Scientist: What surface does this minibinder cover on its target, a ferredoxin from an unclassified Castellaniella?

Colleague: It covers a patch of strands, helices and loops, where aromatic and aliphatic side chains lie among a few charged ones. The binder meets it mainly with its first helix and its later strands.

Scientist: The target sequence, possibly just one domain of the protein, is MYIILTSKPGVYSATIRIGGTPIETYQYLFYGRCKAVFSLVRIDADIKIDIVEDTPPHIRNVVSSKFLDHFDTLDEARAELNHLVHFGGLDAVLQRCEPSGAVA

The starting binder, 78 residues long, is QSLMRVFLRAVRRVRRRGALRSPRTLRYEYDGETVEATVTQLDDGTIEVEIDLEDAAVVFSFDGEAGVPTMFLRQRRQ

Folding the sequences together gives this model.
Amino acid sequence: MYIILTSKPGVYSATIRIGGTPIETYQYLFYGRCKAVFSLVRIDADIKIDIVEDTPPHIRNVVSSKFLDHFDTLDEARAELNHLVHFGGLDAVLQRCEPSGAVA
Amino acid sequence: QSLMRVFLRAVRRVRRRGALRSPRTLRYEYDGETVEATVTQLDDGTIEVEIDLEDAAVVFSFDGEAGVPTMFLRQRRQ
Repeated sequence: MYIILTSKPGVYSATIRIGGTPIETYQYLFYGRCKAVFSLVRIDADIKIDIVEDTPPHIRNVVSSKFLDHFDTLDEARAELNHLVHFGGLDAVLQRCEPSGAVA
Repeated sequence: QSLMRVFLRAVRRVRRRGALRSPRTLRYEYDGETVEATVTQLDDGTIEVEIDLEDAAVVFSFDGEAGVPTMFLRQRRQ
């Protein structure tokens, strides 16, 4: 099954240690600036997600993926991501990147 | 029926009504139970939605400037 992780540059990062395989990563670009990073991750069972705030004291939250939407197929996860990108109705684009190639 | 759907519905309600002057508590159905969603609009137009569950509080954020929904999970501290 698949989940969508979100990171917001300059605010927080969502990462996983074990139990998930990143498949695709996308940058949400708004007027040339990356405002969010979305990762489509394959999991076999619910995992723990580390959410670390980018500002001191870098608060770390460990949360279960059970609170996220689960998708049976990669195509369903892609469709949801496309819906999220268009939800705001603004001029933004997704740009695919390498799973480890997040913009600074 | 997901938490993301609760969040997006709350954001649509705020955007449809223009602006939110003070925090609002909304009630939604989630997994056969009623959950409370606390909706706050920050000074920069960001809409935050905190959904209170028995064992956690899940916070979602909508960046009103960039138009992007993001998820920011927090567990309650004991």

How are substitutions judged?

Colleague: Each trial is compared with the best design so far. Changes in binding reflect how a structure prediction model rates each variant's interface, so structures and outcomes alike are computed, not measured.

Scientist: The first trial is F7Y+D52N, in the binder's first helix and third strand. What happens?

Colleague: It is a predicted gain, and both substitutions are carried forward. Neither position keeps steady contact with the target, before or after. Elsewhere, binder S2 settles against target D69 and binder R5 gains a salt bridge to it, while contacts from binder A56 to target F67 and binder F62 to target G88 disappear. Any benefit seems indirect, and neither substitution can be singled out.

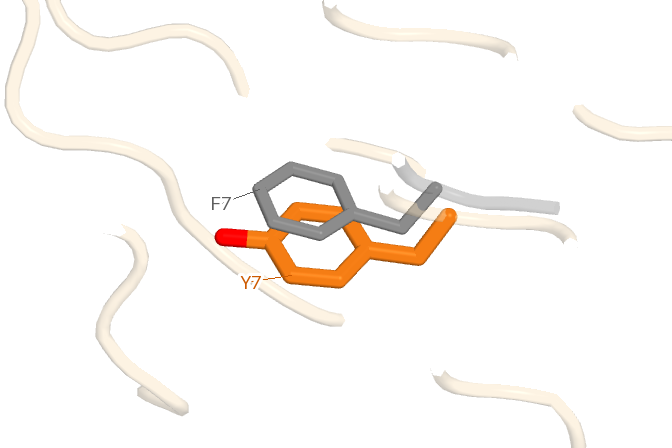
F7Y, with no target residue near enough to draw; close-ups show old side chains in gray, new ones in orange and target residues in blue. Only one of the repeated predictions is pictured each time, with dashes for its possible hydrogen bonds; the description keeps to bonds found in a majority of the models.

Scientist: What about L73W, in the binder's fifth strand?

Colleague: It is predicted to bind much more weakly. The leucine rests on target V63, while tryptophan also reaches I51, F67 and L68. However, binder Q75 loses its hydrogen bond to the backbone of target S64. The bulky ring may displace its own strand, so touching more residues need not mean fitting better.

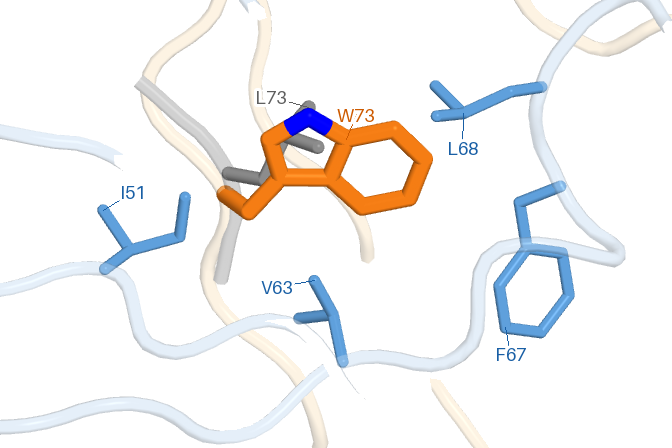
L73W with target I51, V63, F67 and L68.

Scientist: And R15K+F60Q, in the first helix and fourth strand?

Colleague: The calculation strongly disfavors it. Binder R15 lies against target G88 and hydrogen-bonds to its backbone, while binder F60 only grazes target F67. The variant cannot be placed reliably, so its contacts are unknown. Lysine's shorter reach could matter, as could a polar glutamine disturbing the binder's own core.

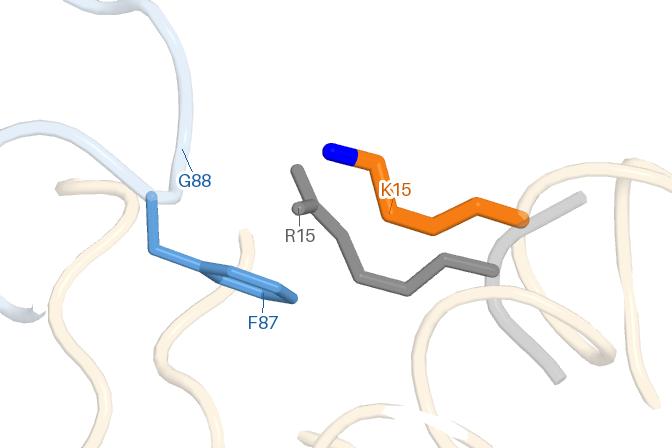
R15K with target F87 and G88.

Scientist: How does R5M+R74Q fare?

Colleague: It brings a large predicted loss. In the helix, binder R5 forms salt bridges with target D69 and E80, and in the fifth strand, binder R74 leans on target N61. No dependable arrangement emerges for the variant. Methionine cannot form salt bridges, a plausible cost, though both arginines change together.

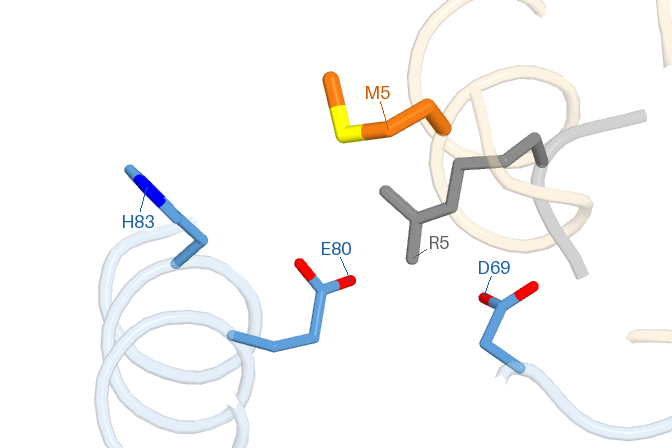
R5M with target D69, E80 and H83.

Scientist: What does M4Y do, near the start of the helix?

Colleague: It is expected to help, and joins the best design so far. The methionine only brushes target F67 and D69. Tyrosine nestles against target L68, and its backbone hydrogen-bonds to the backbone of F67. Binder R5 also moves against target D69. Since that hydrogen bond doesn't involve the side chain, the ring probably contributes by seating the helix better on a hydrophobic spot.

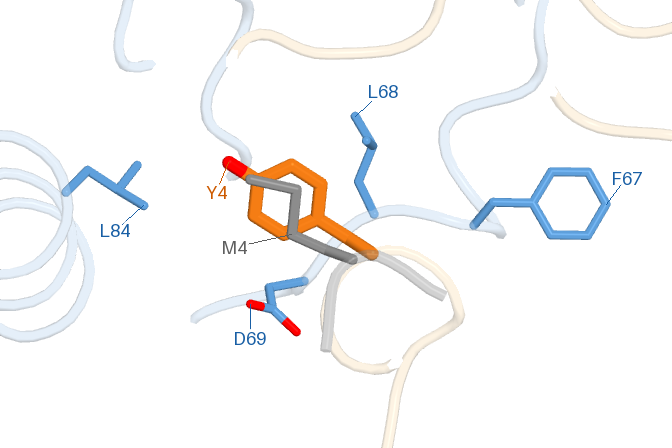
M4Y with target F67, L68, D69 and L84.

Scientist: Then what of Y4N+R74K?

Colleague: That pair is predicted to diminish binding. Asparagine touches target L68 and D69 and hydrogen-bonds to the D69 backbone, but the bond to F67 is gone. Lysine keeps the arginine's contact with target N61, and binder M71 trades target L5 for L84. Losing the aromatic ring may be the cost, although this trial doesn't separate the substitutions.

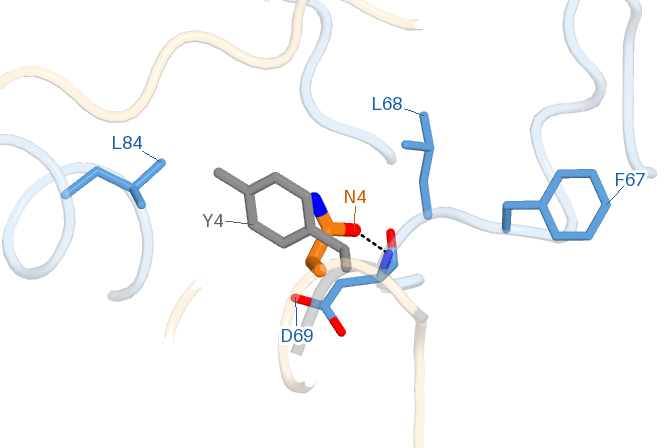
Y4N with target F67, L68, D69 and L84.

Scientist: And Y4K alone?

Colleague: It is expected to hurt badly. Where tyrosine gives the L68 contact and the backbone bond to F67, lysine leaves the binder without a trustworthy position on the target. Despite the acidic residues nearby, this spot seems to suit a ring better than a flexible, charged chain.

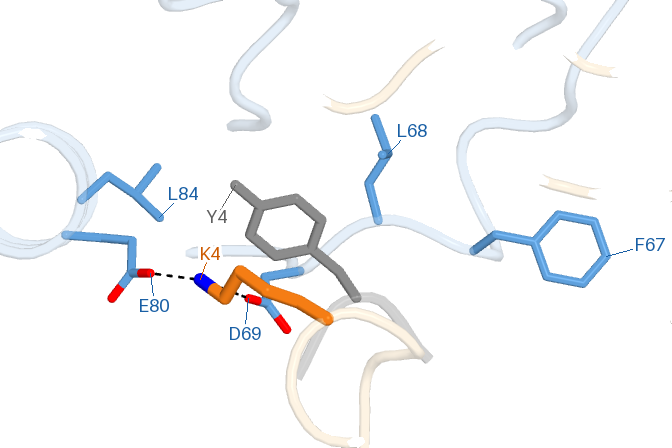
Y4K with target F67, L68, D69, E80 and L84.

Scientist: What comes of L3H+V68I, in the helix and fifth strand?

Colleague: A large predicted loss. Histidine still touches target F67 but lacks the backbone hydrogen bond that binder L3 makes with it. Binder V68 sits among target Y28, A36 and F38, whereas isoleucine gives up F38 for K35. Binder G67 also loses its backbone bond to target G88, and binder M71 leaves target L5 and T6. The larger side chain may shift the strand, but the more polar histidine could be equally responsible.

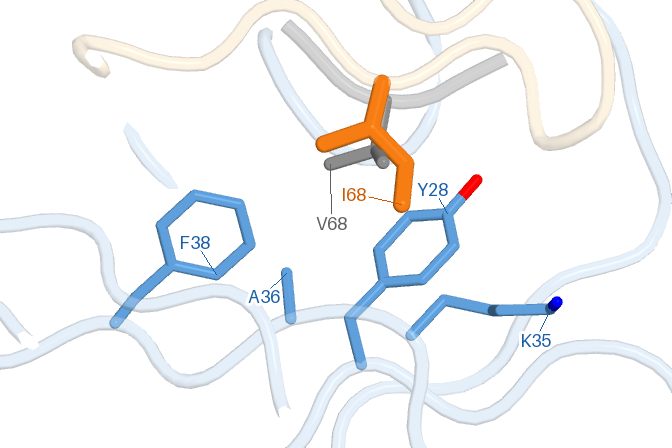
V68I with target Y28, K35, A36 and F38.

Scientist: How about the neighboring pair V68L+P69F?

Colleague: It is predicted to bind far more weakly. Binder V68 occupies the site just described, and binder P69 rests on target L84 and F87. The variant's placement is too uncertain to read. Both replacements are hydrophobic, so I suspect shape: leucine branches differently from valine, and phenylalanine adds bulk while removing proline's backbone constraint.

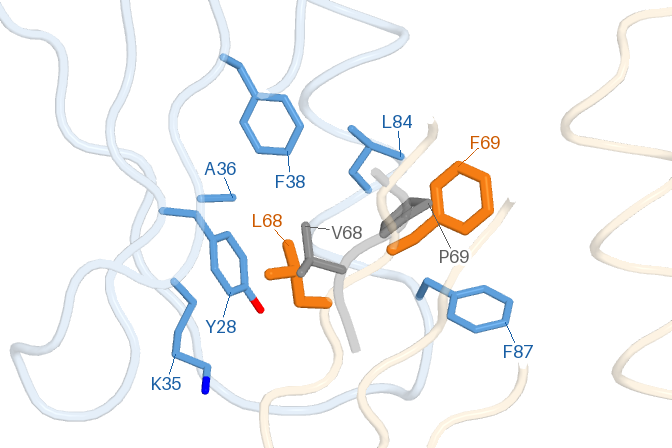
V68L+P69F with target Y28, K35, A36, F38, L84 and F87.

Scientist: And V58L+R74D, in the fourth and fifth strands?

Colleague: This is heavily disfavored by the calculation. Beforehand, binder V58 touches target F67 and binder R74 touches target N61; afterward, there is no reliable complex to inspect. Leucine might crowd F67, or the short, negative aspartate might suit the strand poorly.

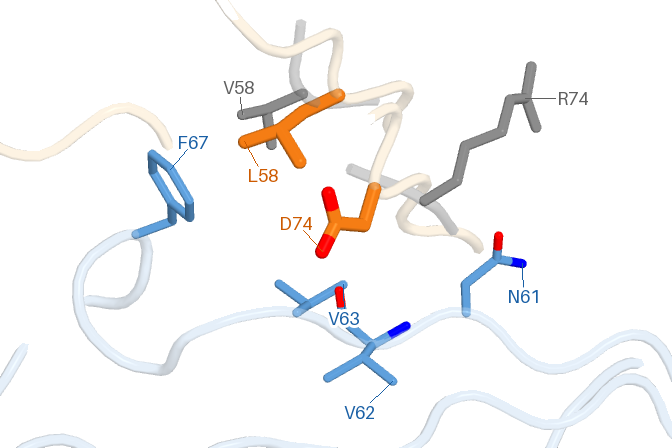
V58L+R74D with target N61, V62, V63 and F67.

Scientist: What does L53F do in the third strand?

Colleague: It is predicted to diminish binding sharply. Binder L53 sits against target F67, and with phenylalanine the model finds no convincing fit. Aromatic rings can pair well, but binder L3 and V58 already flank F67, so there may be no room for another ring.

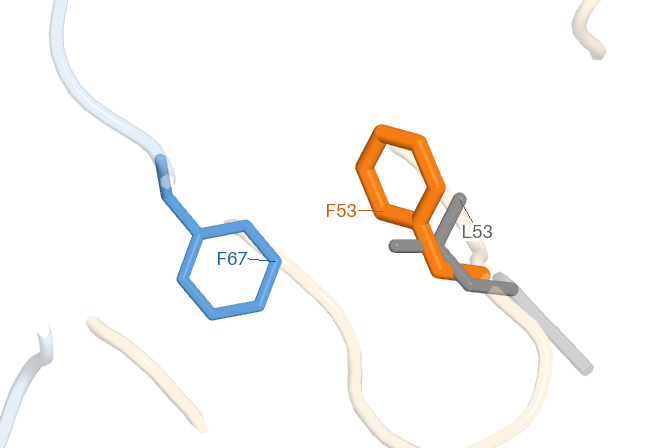
L53F with target F67.

Scientist: What about A66T+M71Q, in a loop and the strand after it?

Colleague: The predicted loss is large. Threonine keeps the alanine's contacts with target F30 and K35 but loses its backbone hydrogen bond to Y28. Binder M71 touches target L5, T6, I49 and L68; glutamine retains only T6, adding a backbone bond to Y12. Binder G67 loses its bonds to target Y28 and G88, and binder D63 no longer nestles against target K8. A disturbed loop or a polar amide in hydrophobic surroundings could each explain it.

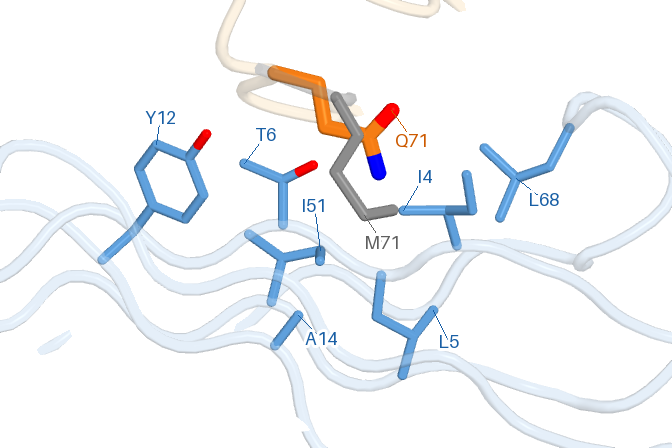
M71Q with target I4, L5, T6, Y12, A14, I51 and L68.

Scientist: And V68W by itself?

Colleague: It is expected to hurt a great deal. Valine's fit among target Y28, A36 and F38 gives way to an unresolved binding arrangement. Here the substitution is isolated, and it suggests a site too tight for tryptophan, in keeping with the isoleucine and leucine variants.

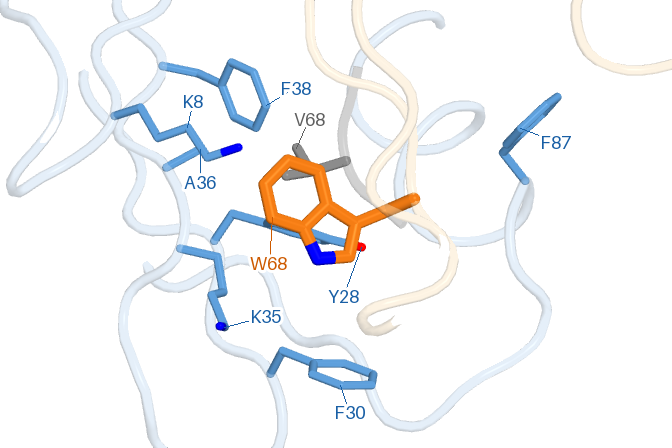
V68W with target K8, Y28, F30, K35, A36, F38 and F87.

Scientist: How does R5H+R74N turn out?

Colleague: The calculation disfavors it by a wide margin. The original arginines supply salt bridges to target D69 and E80 and the contact with target N61, and the variant has no credible placement. Histidine is shorter and mostly neutral, so like methionine it would serve those acids poorly, but again position 74 changes too.

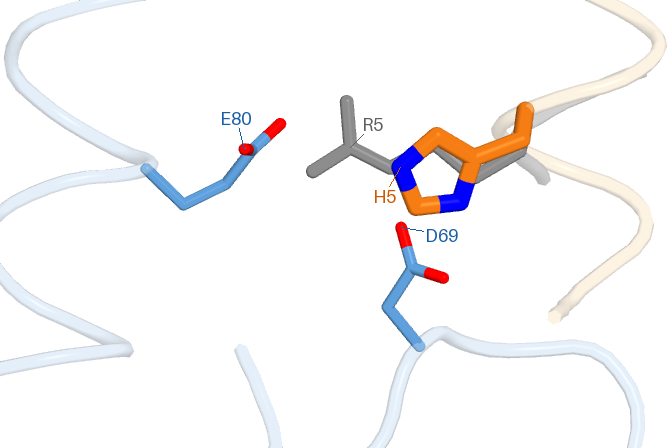
R5H with target D69 and E80.

Scientist: What happens with M71G+F72L, both in the fifth strand?

Colleague: It is predicted to boost binding, and becomes the best design so far. Glycine gives up the methionine's hydrophobic contacts and merely skims target T6. Leucine keeps the phenylalanine's contacts with target V63 and L68, but not F67. Binder T70 gains contact with target K8 and a backbone hydrogen bond to Y12. Meanwhile, binder R15 loses its packing with target G88, binder D63 its packing with K8, and binder G67 its bond to Y28. Smaller side chains may let the strand reseat, though neither substitution can claim the credit alone.

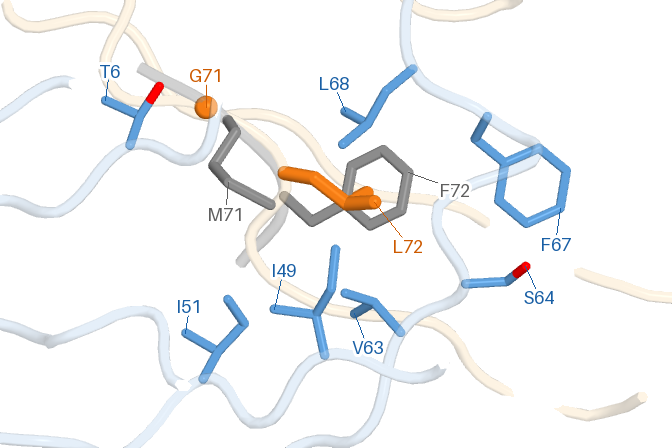
M71G+F72L with target T6, I49, I51, V63, S64, F67 and L68.

Scientist: And D63P+V68I, in the fourth and fifth strands?

Colleague: It is predicted to bind much more weakly. Binder D63 forms a salt bridge with target K8, and binder V68 still sits among target Y28, A36 and F38. The variant's position is left in doubt. Proline removes the charge and a backbone hydrogen-bond donor, while isoleucine may again crowd valine's site.

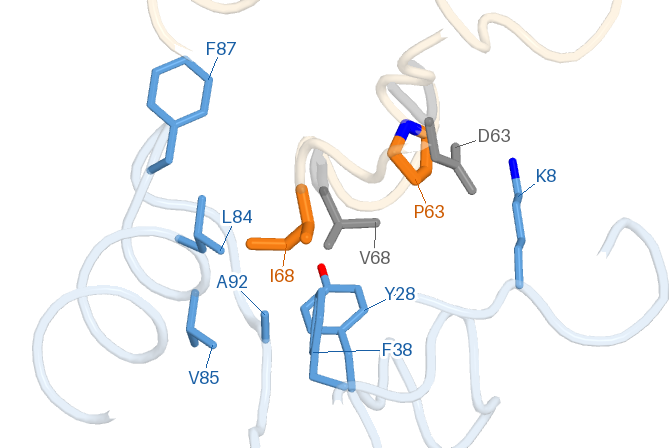
D63P+V68I with target K8, Y28, F38, L84, V85, F87 and A92.

Scientist: What about G67L, where the fifth strand begins?

Colleague: That is a large predicted loss. Binder G67 makes a backbone-to-backbone hydrogen bond with target G88, and with leucine no well-defined complex appears. Having no side chain probably lets glycine approach closely, or bend in a way leucine cannot.

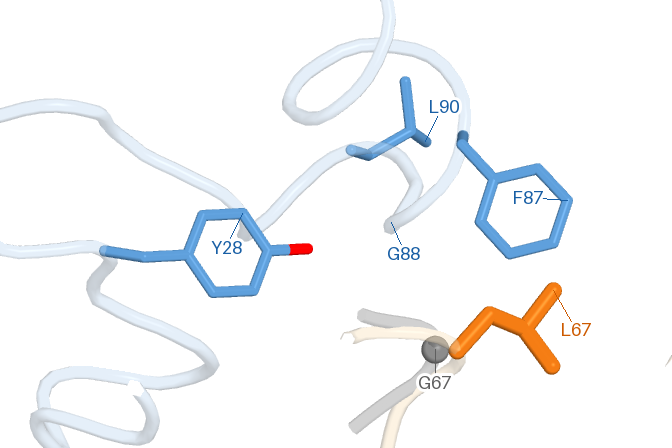
G67L with target Y28, F87, G88 and L90.

Scientist: How does Y4N+V11F fare, both in the helix?

Colleague: It is expected to hurt severely. Asparagine touches and hydrogen-bonds to target D69, abandoning the tyrosine's links to F67 and L68. Phenylalanine contacts target F87, as the valine does. Binder R5 loses its contact with target D69 and its salt bridges to D69 and E80. Either substitution might shift the helix enough to cause that.

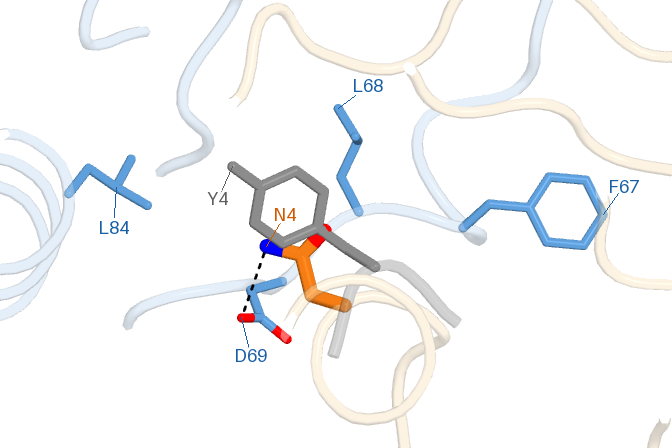
Y4N with target F67, L68, D69 and L84.

Scientist: And T70S+Q75R, along the fifth strand?

Colleague: The calculation strongly disfavors it. Binder T70 lies against target K8 and hydrogen-bonds to Y12, whereas serine only grazes T6, K8 and Y12. Binder Q75 touches target V63 and F67 and bonds to the S64 backbone, whereas arginine scarcely reaches V63. Binder V68 also loses target A36, and binder L72 loses target L68. The strand seems to loosen, perhaps from losing threonine's methyl group, glutamine's amide, or both.

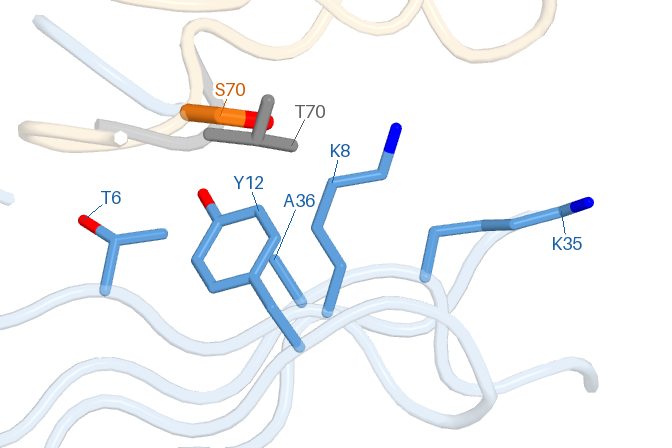
T70S+Q75R with target T6, K8, Y12, K35 and A36.

Scientist: Which design comes out best overall?

Colleague: The one carrying M4Y+F7Y+D52N+M71G+F72L. It has a confidently modelled interface and is predicted to bind much more tightly than the start. Its sequence is QSLYRVYLRAVRRVRRRGALRSPRTLRYEYDGETVEATVTQLDDGTIEVEINLEDAAVVFSFDGEAGVPTGLLRQRRQ

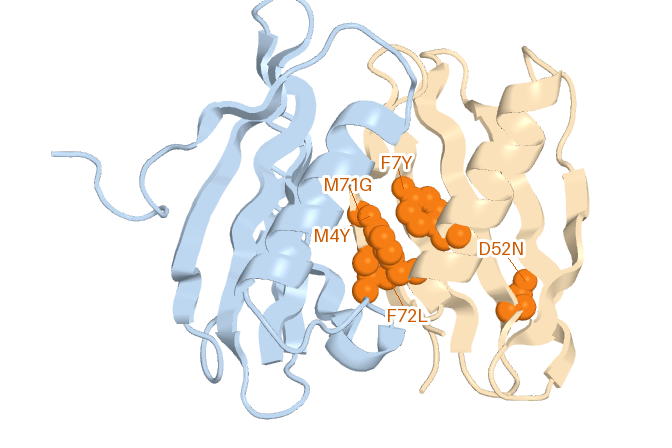
The final complex, with the target in pale blue, the binder in pale orange and side chains that differ from the start as orange spheres.

Scientist: So what does this target want from a binder?

Colleague: The predictions favor closely fitted hydrophobic cover for two phenylalanines: binder L3, L53 and V58 around target F67, and binder L8, V11, F62 and P69 around target F87, with R12 alongside. They favor tyrosine at binder position 4 against target L68, a compact valine at 68 among target Y28, A36 and F38, and glycine at 67 beside target G88. Glycine at 71 and leucine at 72 are favored as a pair.

The polar contacts appear worth keeping, although their evidence comes from paired substitutions: binder R5 with target D69 and E80, binder D63 with target K8, binder T70 with target Y12, and binder Q75 with the target S64 backbone. The clearest things the predictions argue against are lysine at binder position 4 and added bulk at 53, 67, 68 or 73.